The target is a ChsH2 rubredoxin-like zinc ribbon domain-containing protein from Nitrososphaerota.

Target sequence, possibly one domain of the protein: MRKFYDFIRRGEFRVAVCKNCGKKIWPPSEFCCDCFFATSLEKIETTGTLIECTTSHIYDSEDLYGVVDMQGIKLIGSVSGNTVPGTKVRMVECGIRESGCLFYHFDTCIRQSSC

Starting minibinder, 70 residues: QSKSALIRIILALALQNHGHPVNPAIPFPDPEEDEEEGVEEIRRIFSNYSKEFQEELIRVYRKAVRLANQ

Predicted complex (target, then binder):
Amino acid sequence: MRKFYDFIRRGEFRVAVCKNCGKKIWPPSEFCCDCFFATSLEKIETTGTLIECTTSHIYDSEDLYGVVDMQGIKLIGSVSGNTVPGTKVRMVECGIRESGCLFYHFDTCIRQSSC
Amino acid sequence: QSKSALIRIILALALQNHGHPVNPAIPFPDPEEDEEEGVEEIRRIFSNYSKEFQEELIRVYRKAVRLANQ
């Protein structure tokens, strides 16, 4: 979906939402899988829960990688090395690198200034 | 660390590294199965992608299996 890449290239995370039933569609699609109506790309609350993650660093990264449940959609992203499953997290950065790599970075909500 | 979780995370990262958004809840090959059966599951699950990318995912899958079995 071309519009998703336009947003993510600017660091804006959007999810497809069905114009008829309001279902969130991830990965984004132009049409809802349930009722086949068109979708629109919407902002979503970027807080979530870390479900599982690597227990040691993979690659040459200081971060771990994990699955985050963010408002009912599941994402793979990087998390700080002191974050464990069950922790409340927030997407603090996202984008697409020149290589074409999609990335989402999460940090713990404990002591985050956004509150 | 679960072999299933490690393989799932590595394959999902490969998809994202090539610009493909992924739902990590999709079924990935079971680590208890024979590696060649897992390869056939990769071909089936990702049949919508090009043959070239399917071969890349298979290469990544084999590396993930070796890492999980260390």
């Amino acid at each position: 979906m071309r519009k998703f890449y336009d947003f993510i290239r600017r660091g804006e995370f959007r999810v497809a939402v069905c114009k008829n039933c309001g279902k969130k569609i991830w990965p984004p699609s132009e049409f809802c899988c349930d009722c086949f109506f068109a979708t629109s790309l919407e902002k979503i609350e970027t807080t979530g829960t870390l479900i599982e993650c690597t227990t040691s660093h993979i690659y040459d990264s200081e971060d771990l990688y994990g699955v985050v449940d963010m408002q009912g959609i599941k994402l793979i992203g990087s998390v700080s090395g002191n974050t464990v499953p069950g922790t409340k997290v927030r997407m603090v950065e996202c984008g697409i690198r020149e290589s074409g790599c999609l990335f989402y970075h999460f940090d713990t909500c404990i002591r985050q200034s956004s509150c | 660390q679960s072999k299933s979780a490690l393989i799932r995370i590595i394959l999902a990262l490969a998809l994202q590294n090539h610009g493909h958004p992924v739902n990590p809840a999709i079924p990935f090959p079971d680590p208890e199965e024979d590696e060649e059966e897992g390869v056939e599951e990769i071909r089936r699950i990702f049949s919508n992608y090009s043959k070239e990318f399917q071969e890349e995912l298979i290469r990544v899958y084999r590396k993930a299996v070796r890492l999980a079995n260390q």

All structures and effects on binding below are computed rather than measured, and are best read as plausible estimates.

## Mutant 1: L13M

If the starting binder is edited by L13M, it is predicted to bind less strongly. Leu13, in the binder's first helix, rests against target Tyr59, Tyr65 and Ile76. Methionine reaches the same residues, but binder Gln1 loses its hydrogen bond to the backbone of target Thr55 and its packing there. Branched leucine may fit this hydrophobic patch better than flexible methionine. The starting design remains the baseline for comparison.

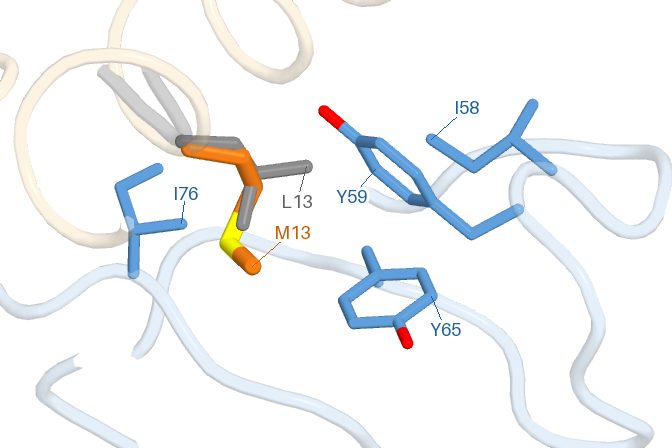
L13M beside target Ile58, Tyr59, Tyr65 and Ile76, with the old side chain gray, the new one orange and target residues blue. These views use one predicted model apiece and draw its polar contacts as dashes; the text follows the consensus of the predictions, so the two can differ.

## Mutant 2: R8E

Predicted binding under R8E is greatly impaired. Arg8, in binder helix 1, forms a salt bridge with target Glu52, whereas the mutant cannot be placed reliably on the target. The charge reversal probably turns attraction into repulsion between two carboxylates. Arginine is kept.

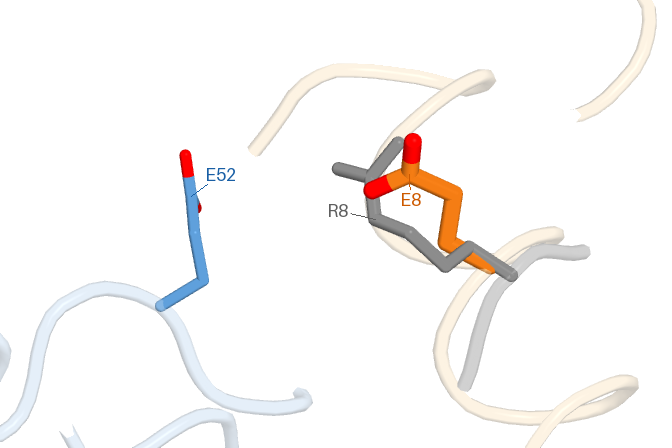
R8E beside target Glu52.

## Mutant 3: N17L, G19I, N23L, P24V

After N17L, G19I, N23L and P24V, binding is expected to be much reduced. In the baseline, binder Asn17 in helix 1 lies against target Cys101. In the following loop, the backbone of Gly19 hydrogen-bonds to target Tyr5 and Gly100, Asn23 only grazes the surface, and Pro24 nestles against target Val67, Lys74, Leu75 and Ile76.

No convincing complex emerges for the mutant. Glycine permits unusual backbone angles and proline restricts them, so replacing both may reshape the loop, although no single substitution can be blamed. All four are discarded.

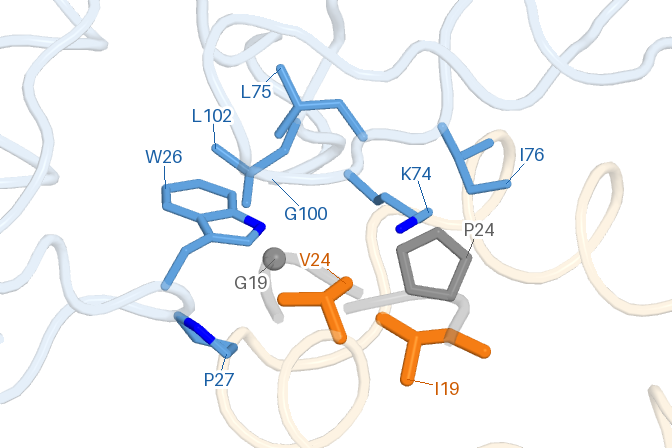
P24V and G19I overlaid on the baseline pose, near target Trp26, Pro27, Lys74, Ile76, Gly100 and Leu102.

## Mutant 4: H18N, L67E

The H18N, L67E mutant is predicted to engage the target more strongly. Binder position 18, in helix 1, only brushes target Gly100 with either side chain. In helix 3, Leu67 has no lasting contact, but Glu67 hydrogen-bonds to target Ser56 and the backbone of His57 while lying against Ser56 and Ile58. Binder Leu6 and Ile9 also gain packing, while Gln1 and Gln16 lose some.

A carboxylate accepts hydrogen bonds that leucine cannot, so anchoring of helix 3 is a plausible explanation, though the substitutions are not tested separately. Both enter the baseline.

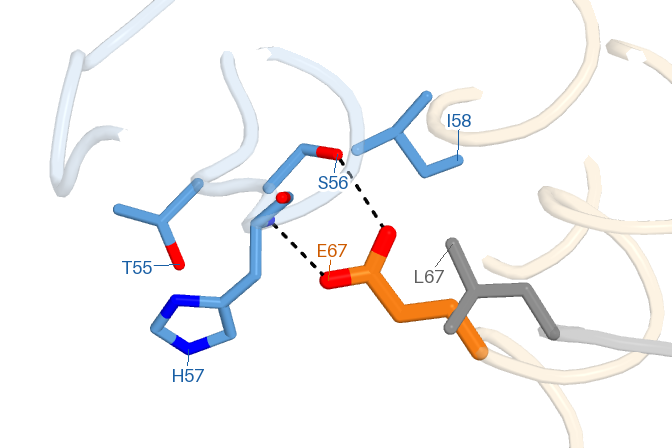
L67E beside target Thr55, Ser56, His57 and Ile58.

## Mutant 5: A5Q, A12R, P24K, E67F

Together, A5Q, A12R, P24K and E67F are predicted to make a far looser binder than the baseline. In binder helix 1, Ala5 skims target Glu52 and Ala12 sits against target Ile76, which also contacts the loop's Pro24. The mutant has no dependable bound arrangement. Arginine and lysine may crowd this largely nonpolar patch, and phenylalanine cannot reproduce the side-chain hydrogen bonds of binder Glu67. Any of these could contribute, and none of the substitutions is kept.

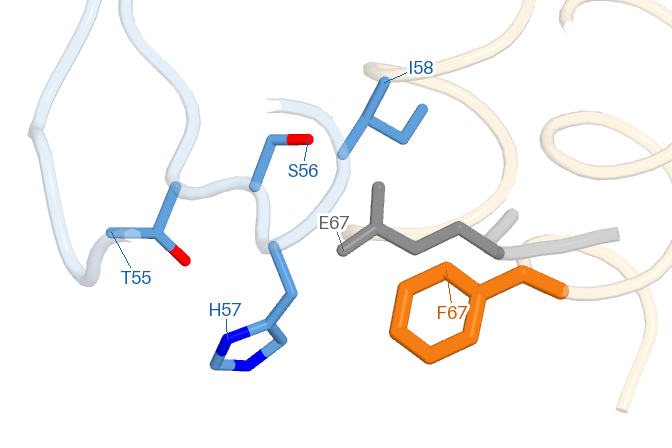
E67F overlaid on the baseline pose, beside target Thr55, Ser56, His57 and Ile58.

## Mutant 6: L6H, N17Q

Upon L6H and N17Q, the complex is expected to form about as readily as before. Both lie in binder helix 1. His6 keeps leucine's contact with target Thr54, adds a hydrogen bond to it and reaches Ser56. Gln17, one methylene longer than asparagine, touches target Tyr59 as well as Cys101.

However, the backbones of binder Ile10 and Ala14 lose their hydrogen bonds to target Tyr59. Gains and losses may therefore cancel, and the baseline is unchanged.

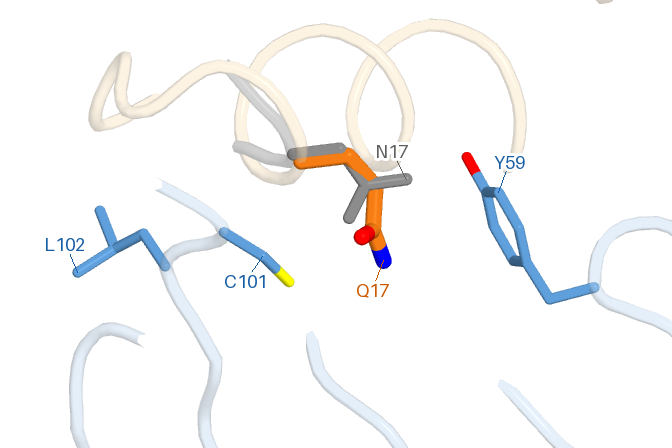
N17Q beside target Tyr59, Cys101 and Leu102.

## Mutant 7: L6H, N17Q, E33V, E40K

If L6H and N17Q are joined by E33V and E40K, the binder is predicted to bind more strongly than the baseline. Binder His6 again hydrogen-bonds to target Thr54, and Gln17 again meets target Tyr59 and Cys101, with the same losses nearby. Neither binder position 33, in a loop, nor position 40, in helix 2, makes persistent contact before or after.

Comparison with mutant 6 suggests that the added pair tips the balance, but direct contacts do not explain how. An effect on the fold or on the binder's overall charge is possible. All four substitutions are carried forward.

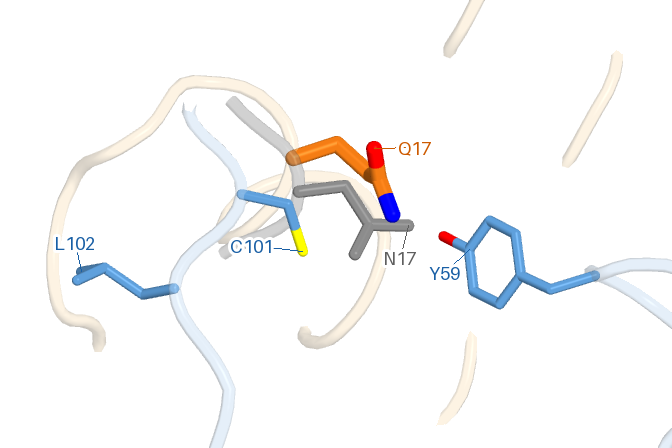
N17Q with target Tyr59, Cys101 and Leu102 around it.

## Mutant 8: I9L, A14G

Under I9L and A14G, modelled binding is severely impaired. Ile9, in binder helix 1, fits against the target's strands at Glu52, Cys53, Thr54, Tyr65, Val67 and Ile76. Leucine keeps these neighbours and adds Gly66, yet binder Ala12, Leu13 and Pro24 all lose contact with target Ile76. Binder position 14 gives up its faint touch on target Tyr59.

Leucine's different branching may shift the helix, or glycine may destabilize it. The two possibilities cannot be separated here, and both substitutions are dropped.

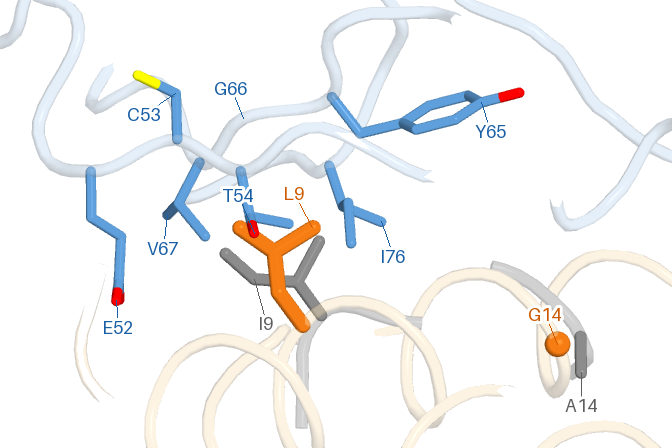
I9L and A14G with target Glu52, Cys53, Thr54, Tyr65, Gly66, Val67 and Ile76.

## Mutant 9: Q1L, A12S, L13I, G19Y

After Q1L, A12S, L13I and G19Y, predicted binding is sharply reduced. In the baseline, the binder's terminal Gln1 hydrogen-bonds to the backbone of target Cys53, Ala12 and Leu13 cover target Ile76, and the Gly19 backbone bonds to target Tyr5. The mutant's position on the target is uncertain. A polar serine on a hydrophobic surface, altered branching at position 13 or a ring in place of the loop glycine could each be costly. The baseline stands.

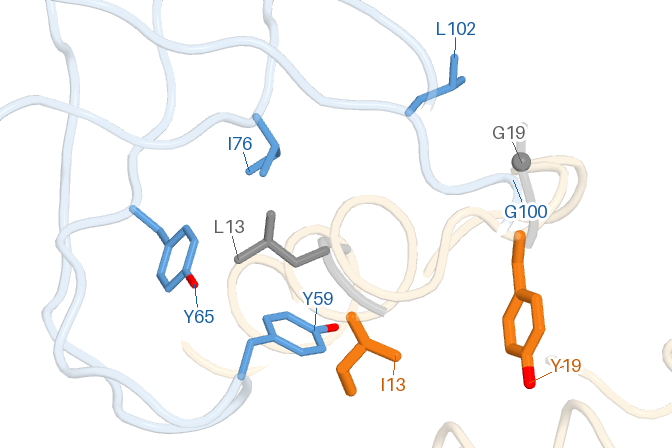
L13I and G19Y overlaid on the baseline pose, near target Tyr59, Tyr65, Ile76, Gly100 and Leu102.

## Mutant 10: N23H

The N23H mutant's engagement with the target is expected to remain roughly steady. Asn23, in the binder loop, only grazes target Trp26 and Pro27, and histidine makes no stable contact. Elsewhere, binder Gln17 gains a hydrogen bond to target Tyr59 as Gly19 loses its bond to target Tyr5. Position 23 appears peripheral to the interface, and asparagine stays.

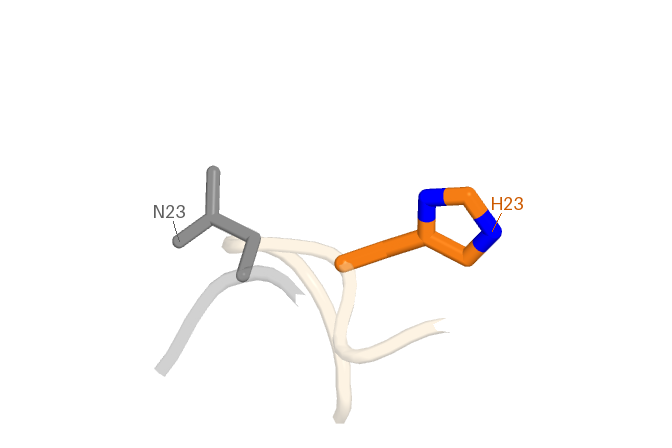
N23H with the baseline binder overlaid on the new pose and no target residue close enough to draw.

## Mutant 11: I9K

I9K is predicted to make a much looser binder. The new lysine in helix 1 forms a salt bridge with target Glu52 but gives up isoleucine's contacts with target Tyr65 and Ile76. Meanwhile, binder Arg8 loses its own bridge to Glu52. The new ion pair thus seems merely to replace an existing one, at the price of hydrophobic packing. Isoleucine is retained.

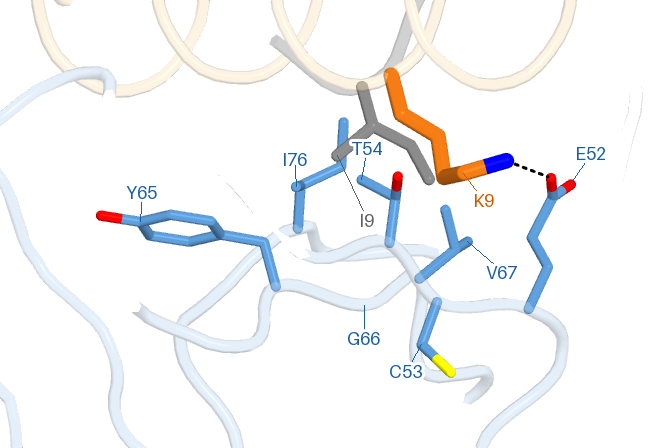
I9K among target Glu52, Cys53, Thr54, Tyr65, Gly66, Val67 and Ile76.

## Mutant 12: K63E

Upon K63E, the complex is predicted to form less readily. Lys63, in binder helix 3, lies along target His57 and Ile58, whereas glutamate touches only Ile58. The shorter side chain probably covers less surface, and its negative charge may be unfavorable one turn from binder Glu67. Lysine stays in the baseline.

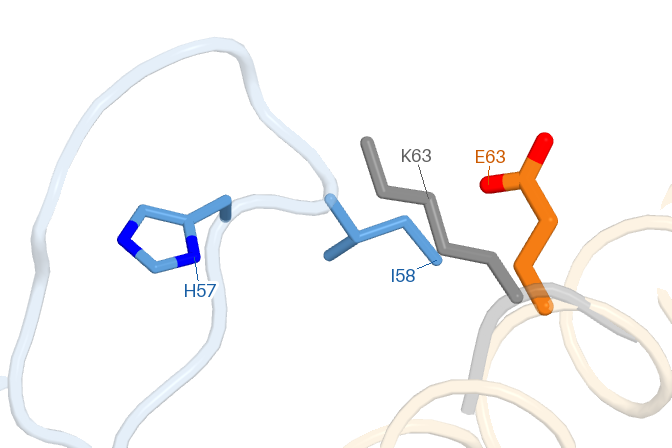
K63E beside target His57 and Ile58.

## Mutant 13: A5G, G19W

If the binder is edited by A5G and G19W, it is expected to bind far less strongly. Binder Ala5 has only marginal contact with target Glu52, while the Gly19 backbone hydrogen-bonds to target Tyr5. No trustworthy complex is obtained for the mutant. Glycine may weaken helix 1, and tryptophan may not fit the loop. Mutants 3 and 9 also put bulk at position 19 and fare similarly, but always alongside other changes. Neither substitution is adopted.

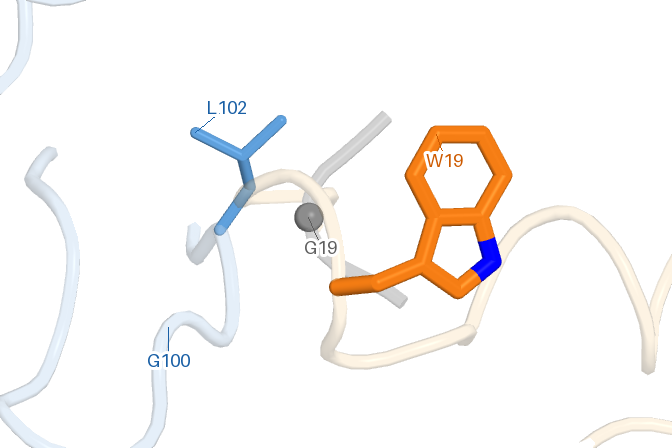
G19W overlaid on the baseline pose, near target Gly100 and Leu102.

## Mutant 14: V22Y

Computed binding under V22Y is improved. Val22, in the binder loop, contributes a backbone hydrogen bond to target Trp26. Tyrosine instead lies against target Val67, Lys74 and Ile76. Binder Gly19 and Pro21 surrender some contacts, while in helix 1 His6 reaches target Ser56, Gln16 settles against target Ile76, and Gln17 hydrogen-bonds to target Tyr59.

The broad aromatic ring probably covers nonpolar surface that valine cannot reach, outweighing the loop's losses. V22Y joins the baseline.

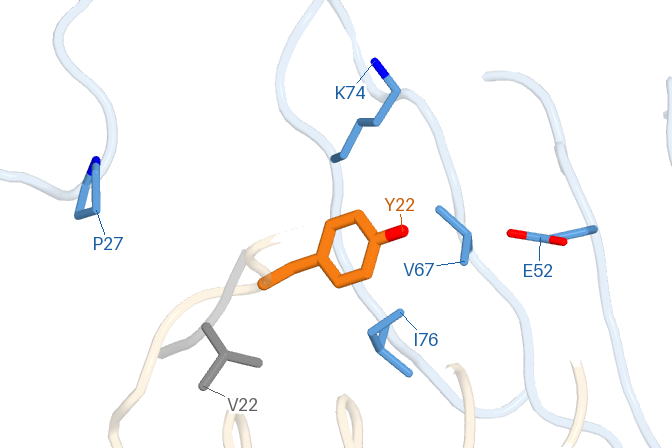
V22Y with target Pro27, Glu52, Val67, Lys74 and Ile76.

## Mutant 15: H6L, Q17N, Y22V, E67Q

After H6L, Q17N, Y22V and E67Q, binding is predicted to fall steeply. The first three restore the binder's starting residues. Leu6 lacks the hydrogen bond to target Thr54, Asn17 retains only its contact with target Cys101, and Val22 trades the ring's packing for the old backbone bond to target Trp26. In helix 3, Gln67 bonds to the backbone of target Thr55 in place of Ser56 and His57. The decline may reflect several of these losses together, and the baseline is kept.

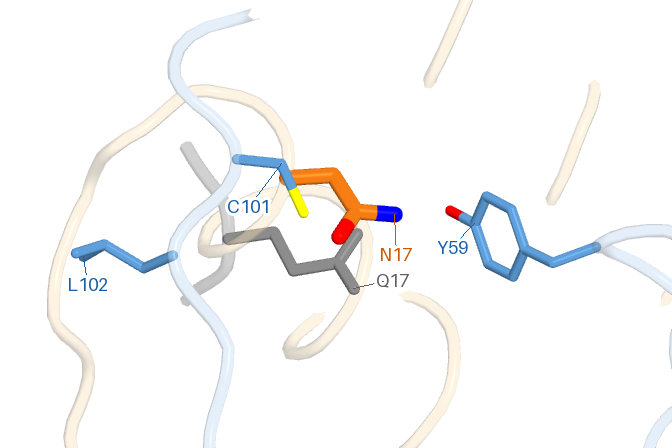
Q17N beside target Tyr59, Cys101 and Leu102.

## Mutant 16: Q17H

The Q17H mutant's predicted engagement with the target fades greatly. Histidine preserves glutamine's hydrogen bond to target Tyr59 and its packing against Tyr59 and Cys101. However, the main-chain hydrogen bond to target Leu102 disappears, and binder Tyr22 loses target Val67, although some other contacts return. The rigid ring may displace the end of helix 1, but the contacts do not fully explain so large an effect. Glutamine remains.

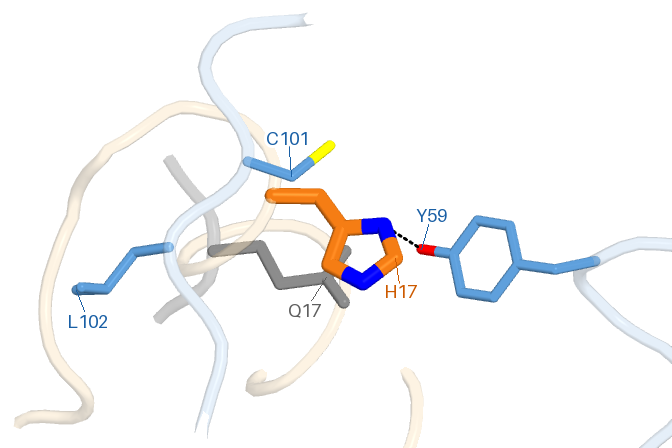
Q17H beside target Tyr59, Cys101 and Leu102.

## Mutant 17: H6L, L13E, Y22V, E67Q

H6L, L13E, Y22V and E67Q are expected to make a far looser binder than the baseline. As in mutant 15, the substitutions remove binder His6, Tyr22 and Glu67, but this time no reliable bound structure results. Binder Leu13 normally lies against target Tyr65 and Ile76, where burying a carboxylate would probably be costly. That effect is not isolated, and all four substitutions are set aside.

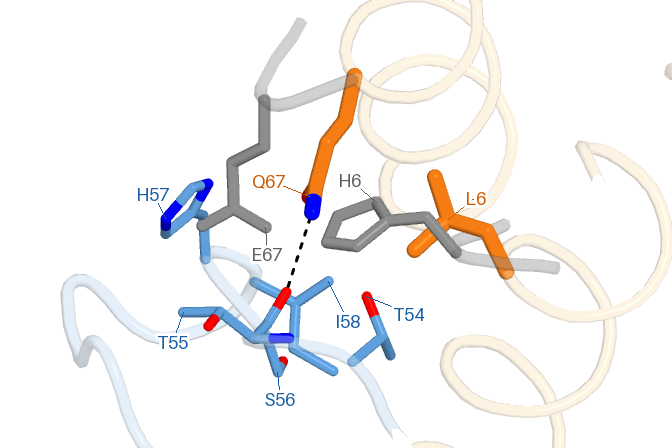
E67Q and H6L with target Thr54, Thr55, Ser56, His57 and Ile58.

## What the predictions favor

The best design is mutant 14, which carries L6H, N17Q, H18N, V22Y, E33V, E40K and L67E. It is predicted to bind far better than the starting design, and its interface is modelled with confidence.

Final sequence: QSKSAHIRIILALALQQNGHPYNPAIPFPDPEVDEEEGVKEIRRIFSNYSKEFQEELIRVYRKAVREANQ

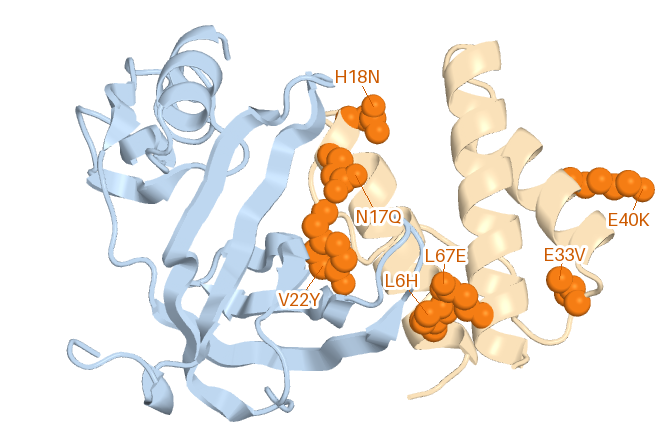
The whole final complex, with the target pale blue, the binder pale orange and side chains that differ from the start as orange spheres.

The predictions favor a binder whose first helix presents a close-fitting nonpolar face to the target's strands. Binder Ile9, Ile10, the small Ala12 and Leu13 together cover target Thr54, Tyr65 and Ile76. An aromatic side chain at loop position 22 extends this cover across target Val67, Lys74 and Ile76, and V22Y is the only improvement traced to a single substitution.

Polar groups border this core. The favored binder has a positive Arg8 opposite target Glu52, His6 hydrogen-bonding to target Thr54, Gln16 bonding to the backbone of target Ile76, and a flexible Gln17 reaching target Tyr59 and Leu102. On helix 3, Val60 and the long Lys63 rest against target Ile58, while Glu67 hydrogen-bonds to target Ser56 and the His57 backbone.

The predictions argue most directly against glutamate at binder positions 8 and 63, lysine at 9, methionine at 13 and histidine at 17. More tentatively, since the evidence comes from combined substitutions, they disfavor glycine within helix 1, polar or charged side chains at 12 and 13, bulky replacements for Gly19, and the loss of Pro24 or Glu67.